User: What chemical problem does small ribosomal subunit protein bS6, from the Patescibacteria group, pose for this antibody Fv?

Target: MSIYEFALVLREEAGKSEAELKKIAAEIVSKVKGKITSINSLGLKQLSYPVKKALKGWVLFMEIEAEGSEMKSLDRNLKINDQVLRNLIIKKE

Starting design: VH: EVQLVESGGGLVKPGGSLKLSCAASGFTVDDFAMSWVRQTPEKRLELVAHIQALVTTSYYPDTVKGRFTISRDNAKNTLYLQMSSLKSEDTAMYYCTRAGGTGRRLLYWGQGTTLTVSS VL: DIVMTQSHKFMSTSVGDRVSITCKASQDISSRLAWYQQRPGQSPKLLIYSASNRYTGVPDRFTGSGSGTDFTFTISSVQAEDLAVYYCQQDYGFLPTFGGGTKLEIK

A model of the two together, with the target as the first chain:
């Protein structure tokens, strides 16, 4: 188990409230048997640049506990999720 | 290897403007929280601008709010600090910094560029 | 704003001595404190984060302790290359702030 910084940017239409977006994030993390140890929801924000034609997105900055062996699966799951605009996974050292 | 190289410092009269640049290599500037930190001649450190990862949201102390703007150019992988209405108390060494991730631990620092505001 | 106070601007010591530098926050910041070293002519460098965690590659002689408002940075056996200014910094608030710095001089 290691600690990772996990940033997630979701489509505006992915949900209507921060609670809905946090639930989506929890589901994503649970699929790789991870645990969210910290979550900071920034709300709907202007992106640094358009992503898949979206100008805004729901932004979540998290710390998660997960096995290093699961990070490839997490990355793959995020790439195929139509609601995910961007993600970052950074091992915390 | 992460590197940060600041440029654009110089001598400016009070009320003037100047734009600092920070050329980044070894990472994508949009993926990390980044900041400008200045060091006064008295060796005091002050974070004067912070920009969050992935978004344009930025923070400034009251000492520079309304006068300084932090921004990125992702195509050039460069961080900027636009400064206006400069005052003598803005005289300092300006460092470009990058966090370890999305937080505010200032893991990487450039070598700095000097701004002098004087008549 | 959270004010960070380092009560000693200067400290003088000898190689091999133990030295401690203090930092006080104007409010409870939990363990959200970092220590930086700035050697002459160099940029600041992160040594300690989260009050007590050494960053990768930082020698064991550097330690940090404390939580809440009172924090301590200790060099267990000072080396000649430890001549530097040491800064504390909180990352608890939206706007990080620094202590005034403590210059360690080696006799």

Advisor: The site is a sheet face where hydrophobic side chains lie among charged ones, so a binder must cover nonpolar surface while accommodating both acids and bases. All structures and binding outcomes here are predictions, with no affinity measurements behind them. Numbering is sequential along each chain.

User: What does heavy-chain L54F do?

Advisor: In CDR-H2, Leu54 rests on target Val9, Arg86 and Leu88 and hydrogen-bonds through its backbone to Ser48. The substitution is predicted to improve binding, giving a new working design. Phenylalanine keeps those bonds and trades target Leu88 for Ala7 and Phe61, probably covering the hydrophobic face better.

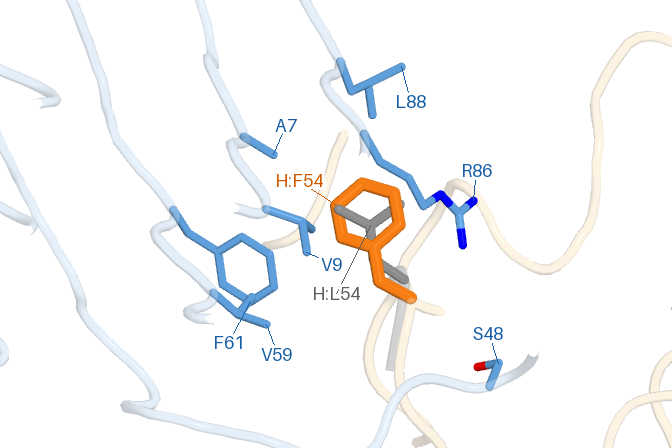
Heavy-chain L54F near target Ala7, Val9 and Phe61, with the old side chain gray, the new orange and the target's residues blue. In every panel, a dashed line is a polar contact in that particular model; the text follows the consensus of the predictions, so the two can differ.

User: And heavy-chain G100T with light-chain Y49R?

Advisor: Gly100, in CDR-H3, grazes target Glu5 and Ile90, while framework Tyr49 lies against target Lys92 and Glu93. The pair comes out behind in the prediction. Threonine adds no contact, and arginine brings a possibly unfavorable positive charge beside target Lys92.

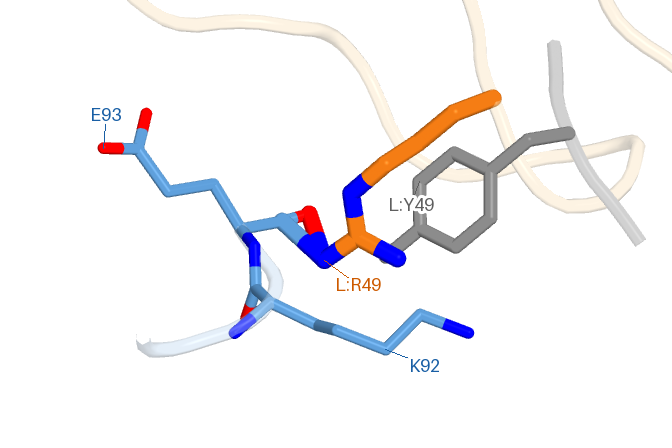
Light-chain Y49R beside target Lys92 and Glu93.

User: What about heavy-chain G100T alone?

Advisor: Replacing that lightly touching glycine is predicted to diminish binding. Threonine hydrogen-bonds to target Glu5, but heavy-chain Arg105 loses its salt bridge there, perhaps a poor exchange.

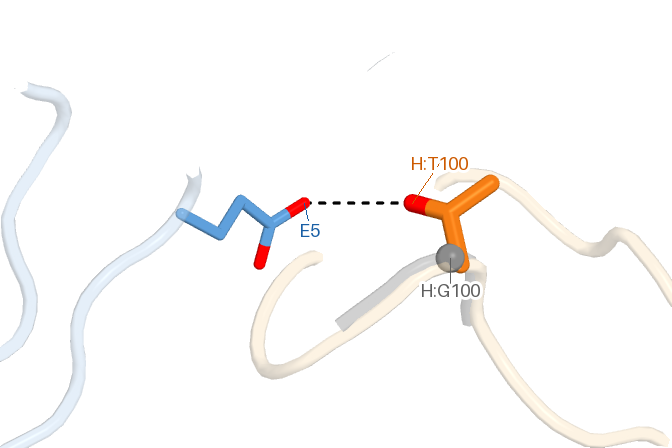
Heavy-chain G100T beside target Glu5.

User: How do heavy-chain D30R and V55I fare?

Advisor: Asp30, in CDR-H1, bonds to target Ser48 and forms a salt bridge with Arg86; Val55 touches target Leu47 and bonds to Ser48. This variant is expected to be a much weaker binder. Both bonds to Ser48 disappear, and the new arginine faces target Arg86, probably turning attraction into repulsion.

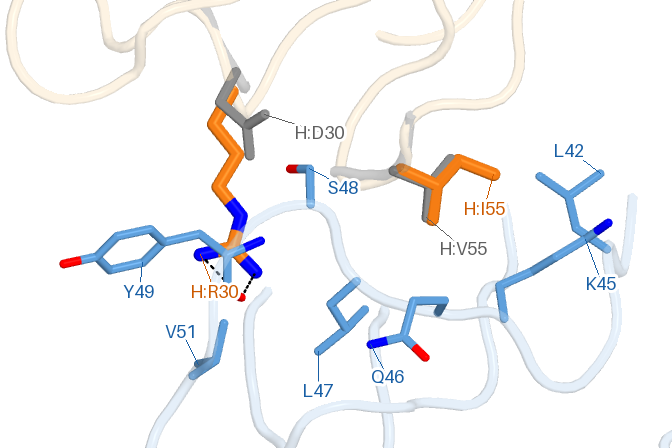
Heavy-chain D30R and V55I near target Lys45, Ser48 and Tyr49.

User: Suppose heavy-chain F54S and G100F join light-chain Y55R?

Advisor: Phe54 covers target Ala7, Val9 and Phe61, Gly100 makes little contact, and Tyr55 touches target Glu93. Together they are predicted to impair binding severely. Serine bonds to target Arg86, the new phenylalanine reaches Lys92 and Glu93, and arginine pairs with Glu93. These gains apparently cannot replace the lost hydrophobic packing.

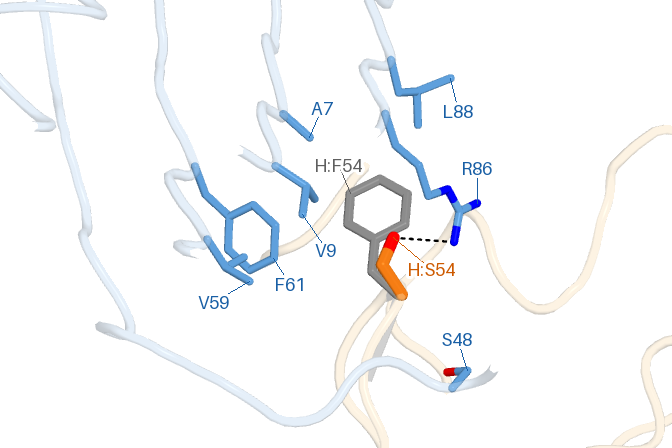
Heavy-chain F54S near target Val9, Phe61 and Arg86.

User: What of heavy-chain V55T with light-chain Y49M and T56V?

Advisor: Val55 bonds to target Ser48, while Tyr49 and Thr56 both hydrogen-bond to target Glu93. The prediction puts this variant behind. All those bonds vanish and methionine finds no stable partner, so lost polar contacts are a plausible cause.

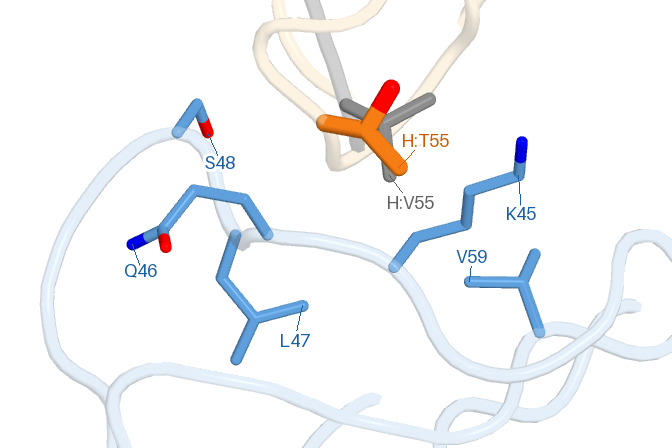
Heavy-chain V55T near target Lys45, Leu47 and Ser48.

User: And heavy-chain G100T and T102F with light-chain Y49R?

Advisor: Thr102 touches target Phe61 and bonds through its backbone to Glu5; Gly100 skims target Glu5, and Tyr49 meets target Lys92 and Glu93. The combination is expected to be a stronger binder and becomes the working design. Phe102 spreads across target Glu5, Phe6, Ala7, Phe61, Leu88 and Ile90. The other two substitutions fell behind without it, so this hydrophobic coverage likely supplies the gain.

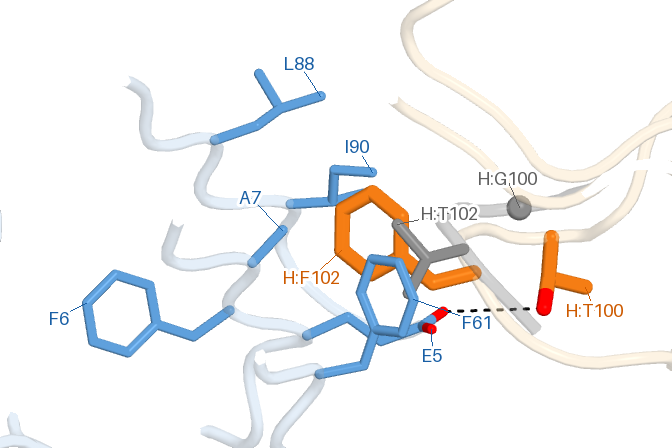
Heavy-chain T102F and G100T near target Glu5, Phe61, Leu88 and Ile90.

User: What happens with heavy-chain F54R and T57A?

Advisor: Phe54 sits on the target's hydrophobic face beside Arg86, and Thr57 just brushes target Lys45. The variant comes out far behind, with no reliably predicted binding arrangement. A positive charge among nonpolar residues and near another arginine may be responsible.

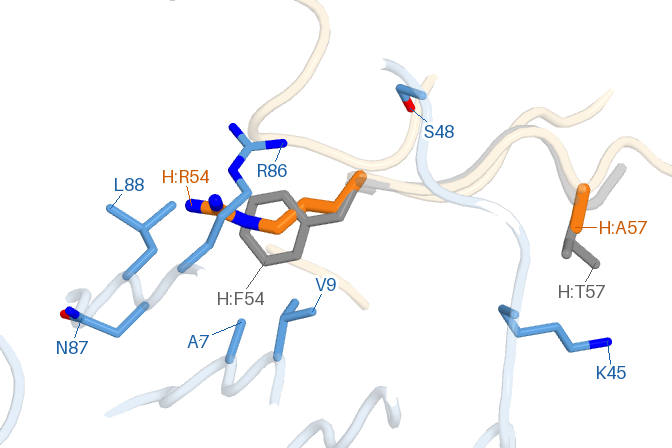
Heavy-chain F54R and T57A with target Val9, Lys45 and Arg86.

User: How about heavy-chain A53F and F102S?

Advisor: Ala53 touches target Phe61, which also belongs to the broad patch under Phe102. Binding is predicted to diminish sharply. Serine keeps only target Glu5 and Phe61, while Phe53 reaches target Ala7 and heavy-chain Phe54 loses Ala7 and Phe61. Lost coverage and crowding could both contribute.

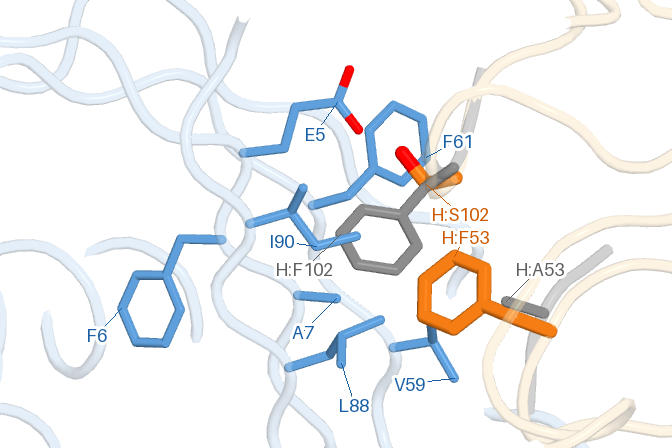
Heavy-chain A53F and F102S near target Ala7, Phe61 and Leu88.

User: And heavy-chain A53N with F102W?

Advisor: These replace the same two neighbors of target Phe61. A much weaker binder is expected. Asparagine still touches Phe61, but tryptophan shifts toward target Met62, leaving Ala7, Leu88 and Ile90. The larger ring may fit that patch poorly.

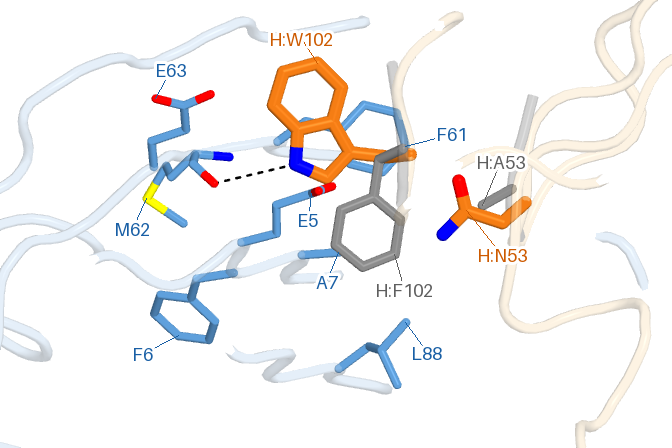
Heavy-chain A53N and F102W near target Phe61 and Met62.

User: What do heavy-chain S58T and F102L do with light-chain R49Y?

Advisor: Ser58 has no lasting contact, Phe102 covers the hydrophobic patch, and Arg49 meets target Lys92 and Glu93. They are predicted to impair binding. Leucine retains only target Phe61 and tyrosine scarcely reaches Lys92, suggesting too little contact remains.

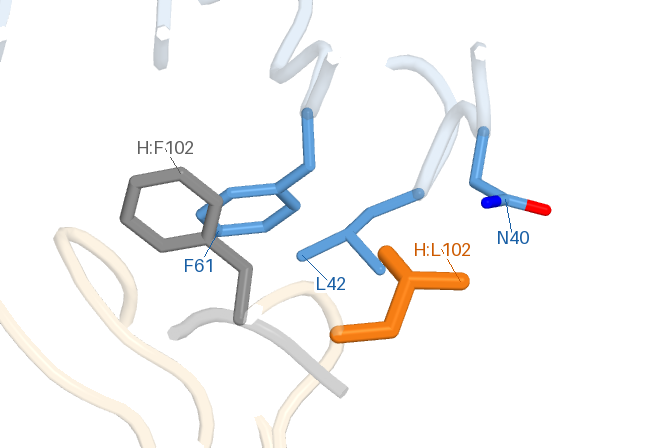
Heavy-chain F102L near target Asn40, Leu42 and Phe61, with the old binder laid onto the new pose.

User: What about heavy-chain V55F and T57A?

Advisor: Val55 contacts target Leu47 and Ser48, and Thr57 grazes target Lys45. This pair lands far behind in the prediction. Phenylalanine adds packing on target Leu42, Lys45 and Val59, though heavy-chain Phe54 loses target Leu88. The contacts do not explain so large a drop.

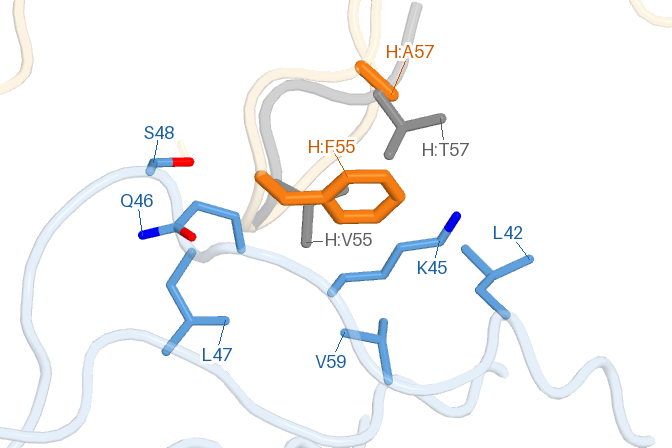
Heavy-chain V55F and T57A near target Leu42, Lys45 and Val59.

User: And heavy-chain G101L with light-chain R49E?

Advisor: Gly101 hardly touches target Glu5 and Ile90, and Arg49 sits against the like-charged target Lys92. The pair is predicted to boost binding and is carried forward as the working design. Leu101 takes over the patch around target Ala7, Leu88 and Ile90, while heavy-chain Phe102 moves toward target Ser38, Ile39, Asn40, Met62 and Glu63. Glu49 forms a salt bridge with target Lys92, despite nearby Glu63. Wider coverage and charge pairing may both help.

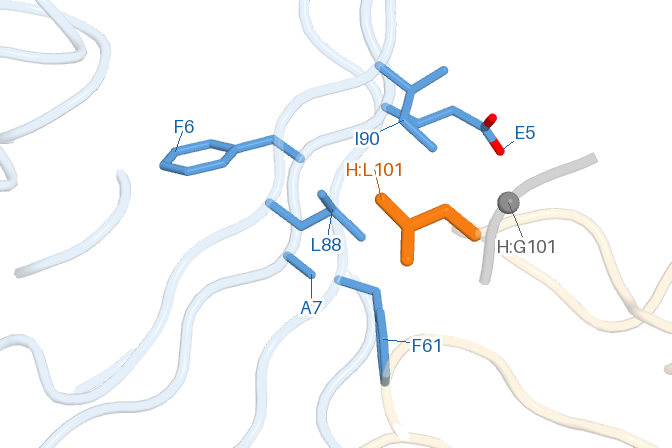
Heavy-chain G101L near target Ala7, Phe61, Leu88 and Ile90.

User: How do heavy-chain L101Y and R105H compare?

Advisor: Leu101 covers that patch and bonds to target Glu5, whereas Arg105 now lacks a stable partner. The variant is expected to be a far weaker binder. Histidine also finds no partner, and tyrosine merely packs against target Glu5, perhaps too bulky for leucine's place.

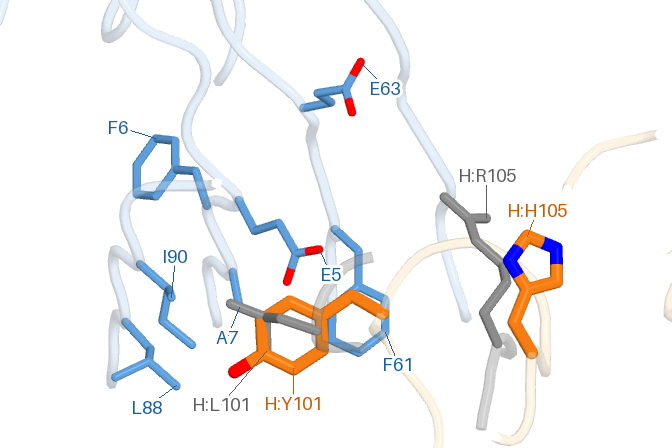
Heavy-chain L101Y and R105H with target Glu5, Phe61 and Ile90.

User: What does light-chain T56F change?

Advisor: Thr56, in CDR-L2, rests on target Glu93. Predicted binding stays about level, and the working design keeps threonine. The ring also reaches target Lys92, but these charged residues probably offer it little.

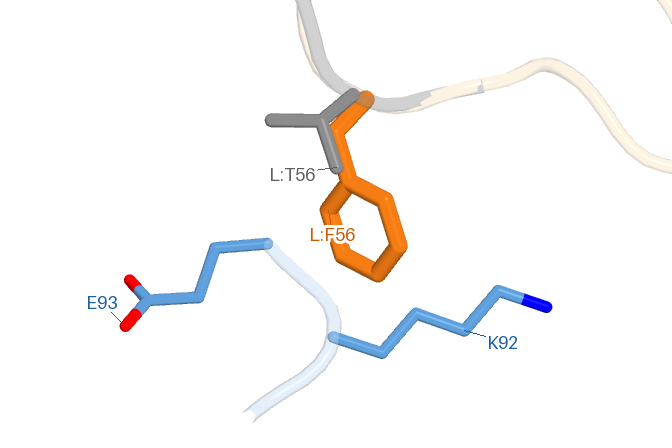
Light-chain T56F beside target Lys92 and Glu93.

User: And heavy-chain L101G with F102T?

Advisor: Leu101 and Phe102 cover adjoining areas around target Phe61. Replacing both is predicted to diminish binding greatly. Their backbone bonds to target Glu5 survive but most packing disappears, suggesting those bonds alone are insufficient.

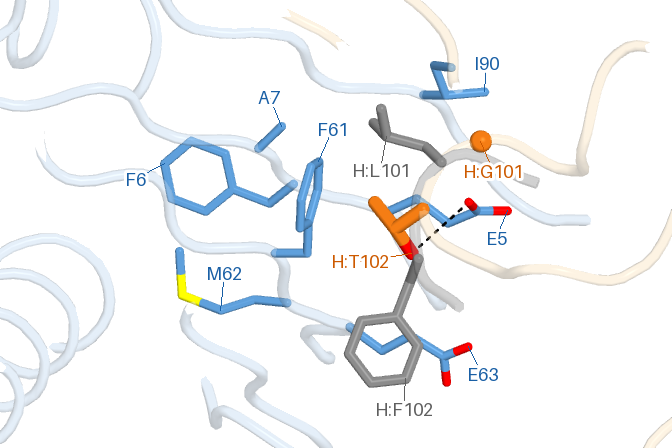
Heavy-chain L101G and F102T near target Glu5, Phe61 and Ile90.

User: What about heavy-chain D30W and D31S with light-chain E49T?

Advisor: Both aspartates form salt bridges with target Arg86, and Glu49 pairs with target Lys92. The prediction places this variant far behind. Tryptophan packs on target Val51 and Arg86, but all three salt bridges are gone, the likely cost.

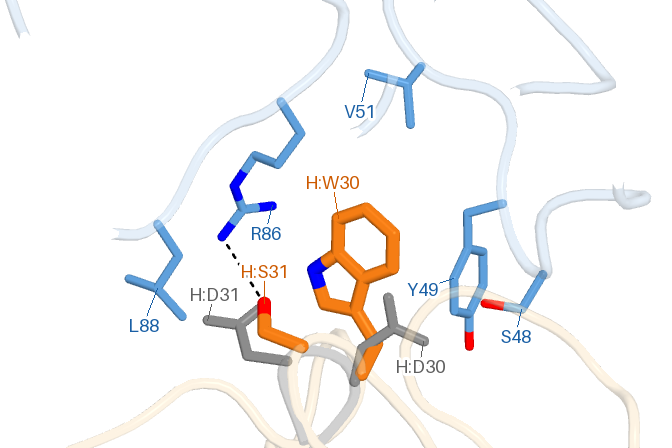
Heavy-chain D30W and D31S near target Val51, Arg86 and Leu88.

User: Which design is best overall?

Advisor: The one carrying heavy-chain L54F, G100T, G101L and T102F with light-chain Y49E. It is expected to be a much stronger binder than the start, and its interface is confidently modelled.

Final design: VH: EVQLVESGGGLVKPGGSLKLSCAASGFTVDDFAMSWVRQTPEKRLELVAHIQAFVTTSYYPDTVKGRFTISRDNAKNTLYLQMSSLKSEDTAMYYCTRATLFGRRLLYWGQGTTLTVSS VL: DIVMTQSHKFMSTSVGDRVSITCKASQDISSRLAWYQQRPGQSPKLLIESASNRYTGVPDRFTGSGSGTDFTFTISSVQAEDLAVYYCQQDYGFLPTFGGGTKLEIK

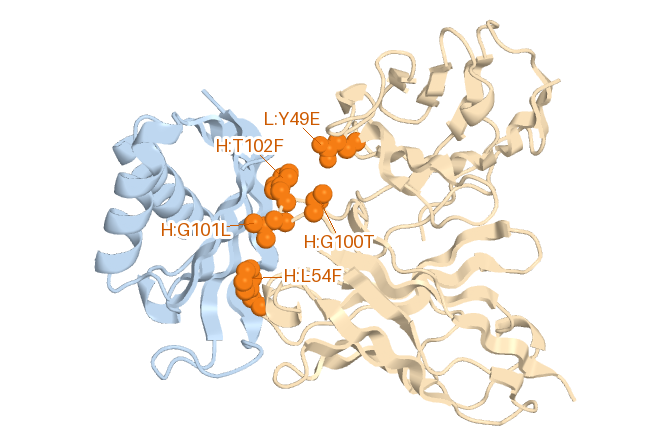
The whole final complex, with the target pale blue, the binder pale orange and side chains that differ from the start as orange spheres.

User: So what does this target want?

Advisor: The predictions favor well-fitted hydrophobic side chains on the sheet: heavy-chain Phe54 over target Ala7, Val9 and Phe61, heavy-chain Leu101 over target Leu88 and Ile90, and heavy-chain Phe102 around target Phe61 and Met62. Backbone bonds to target Glu5 and Ser48 accompany that packing. At the rim they favor acids, with heavy-chain Asp30 and Asp31 facing target Arg86 and light-chain Glu49 facing target Lys92.

They argue against positive charge near target Arg86, small polar residues at heavy-chain 54 or 102, and extra bulk at heavy-chain 53, 55, 101 or 102 beyond the final residues. Most of that evidence comes from combined substitutions, so it is less certain for any single position.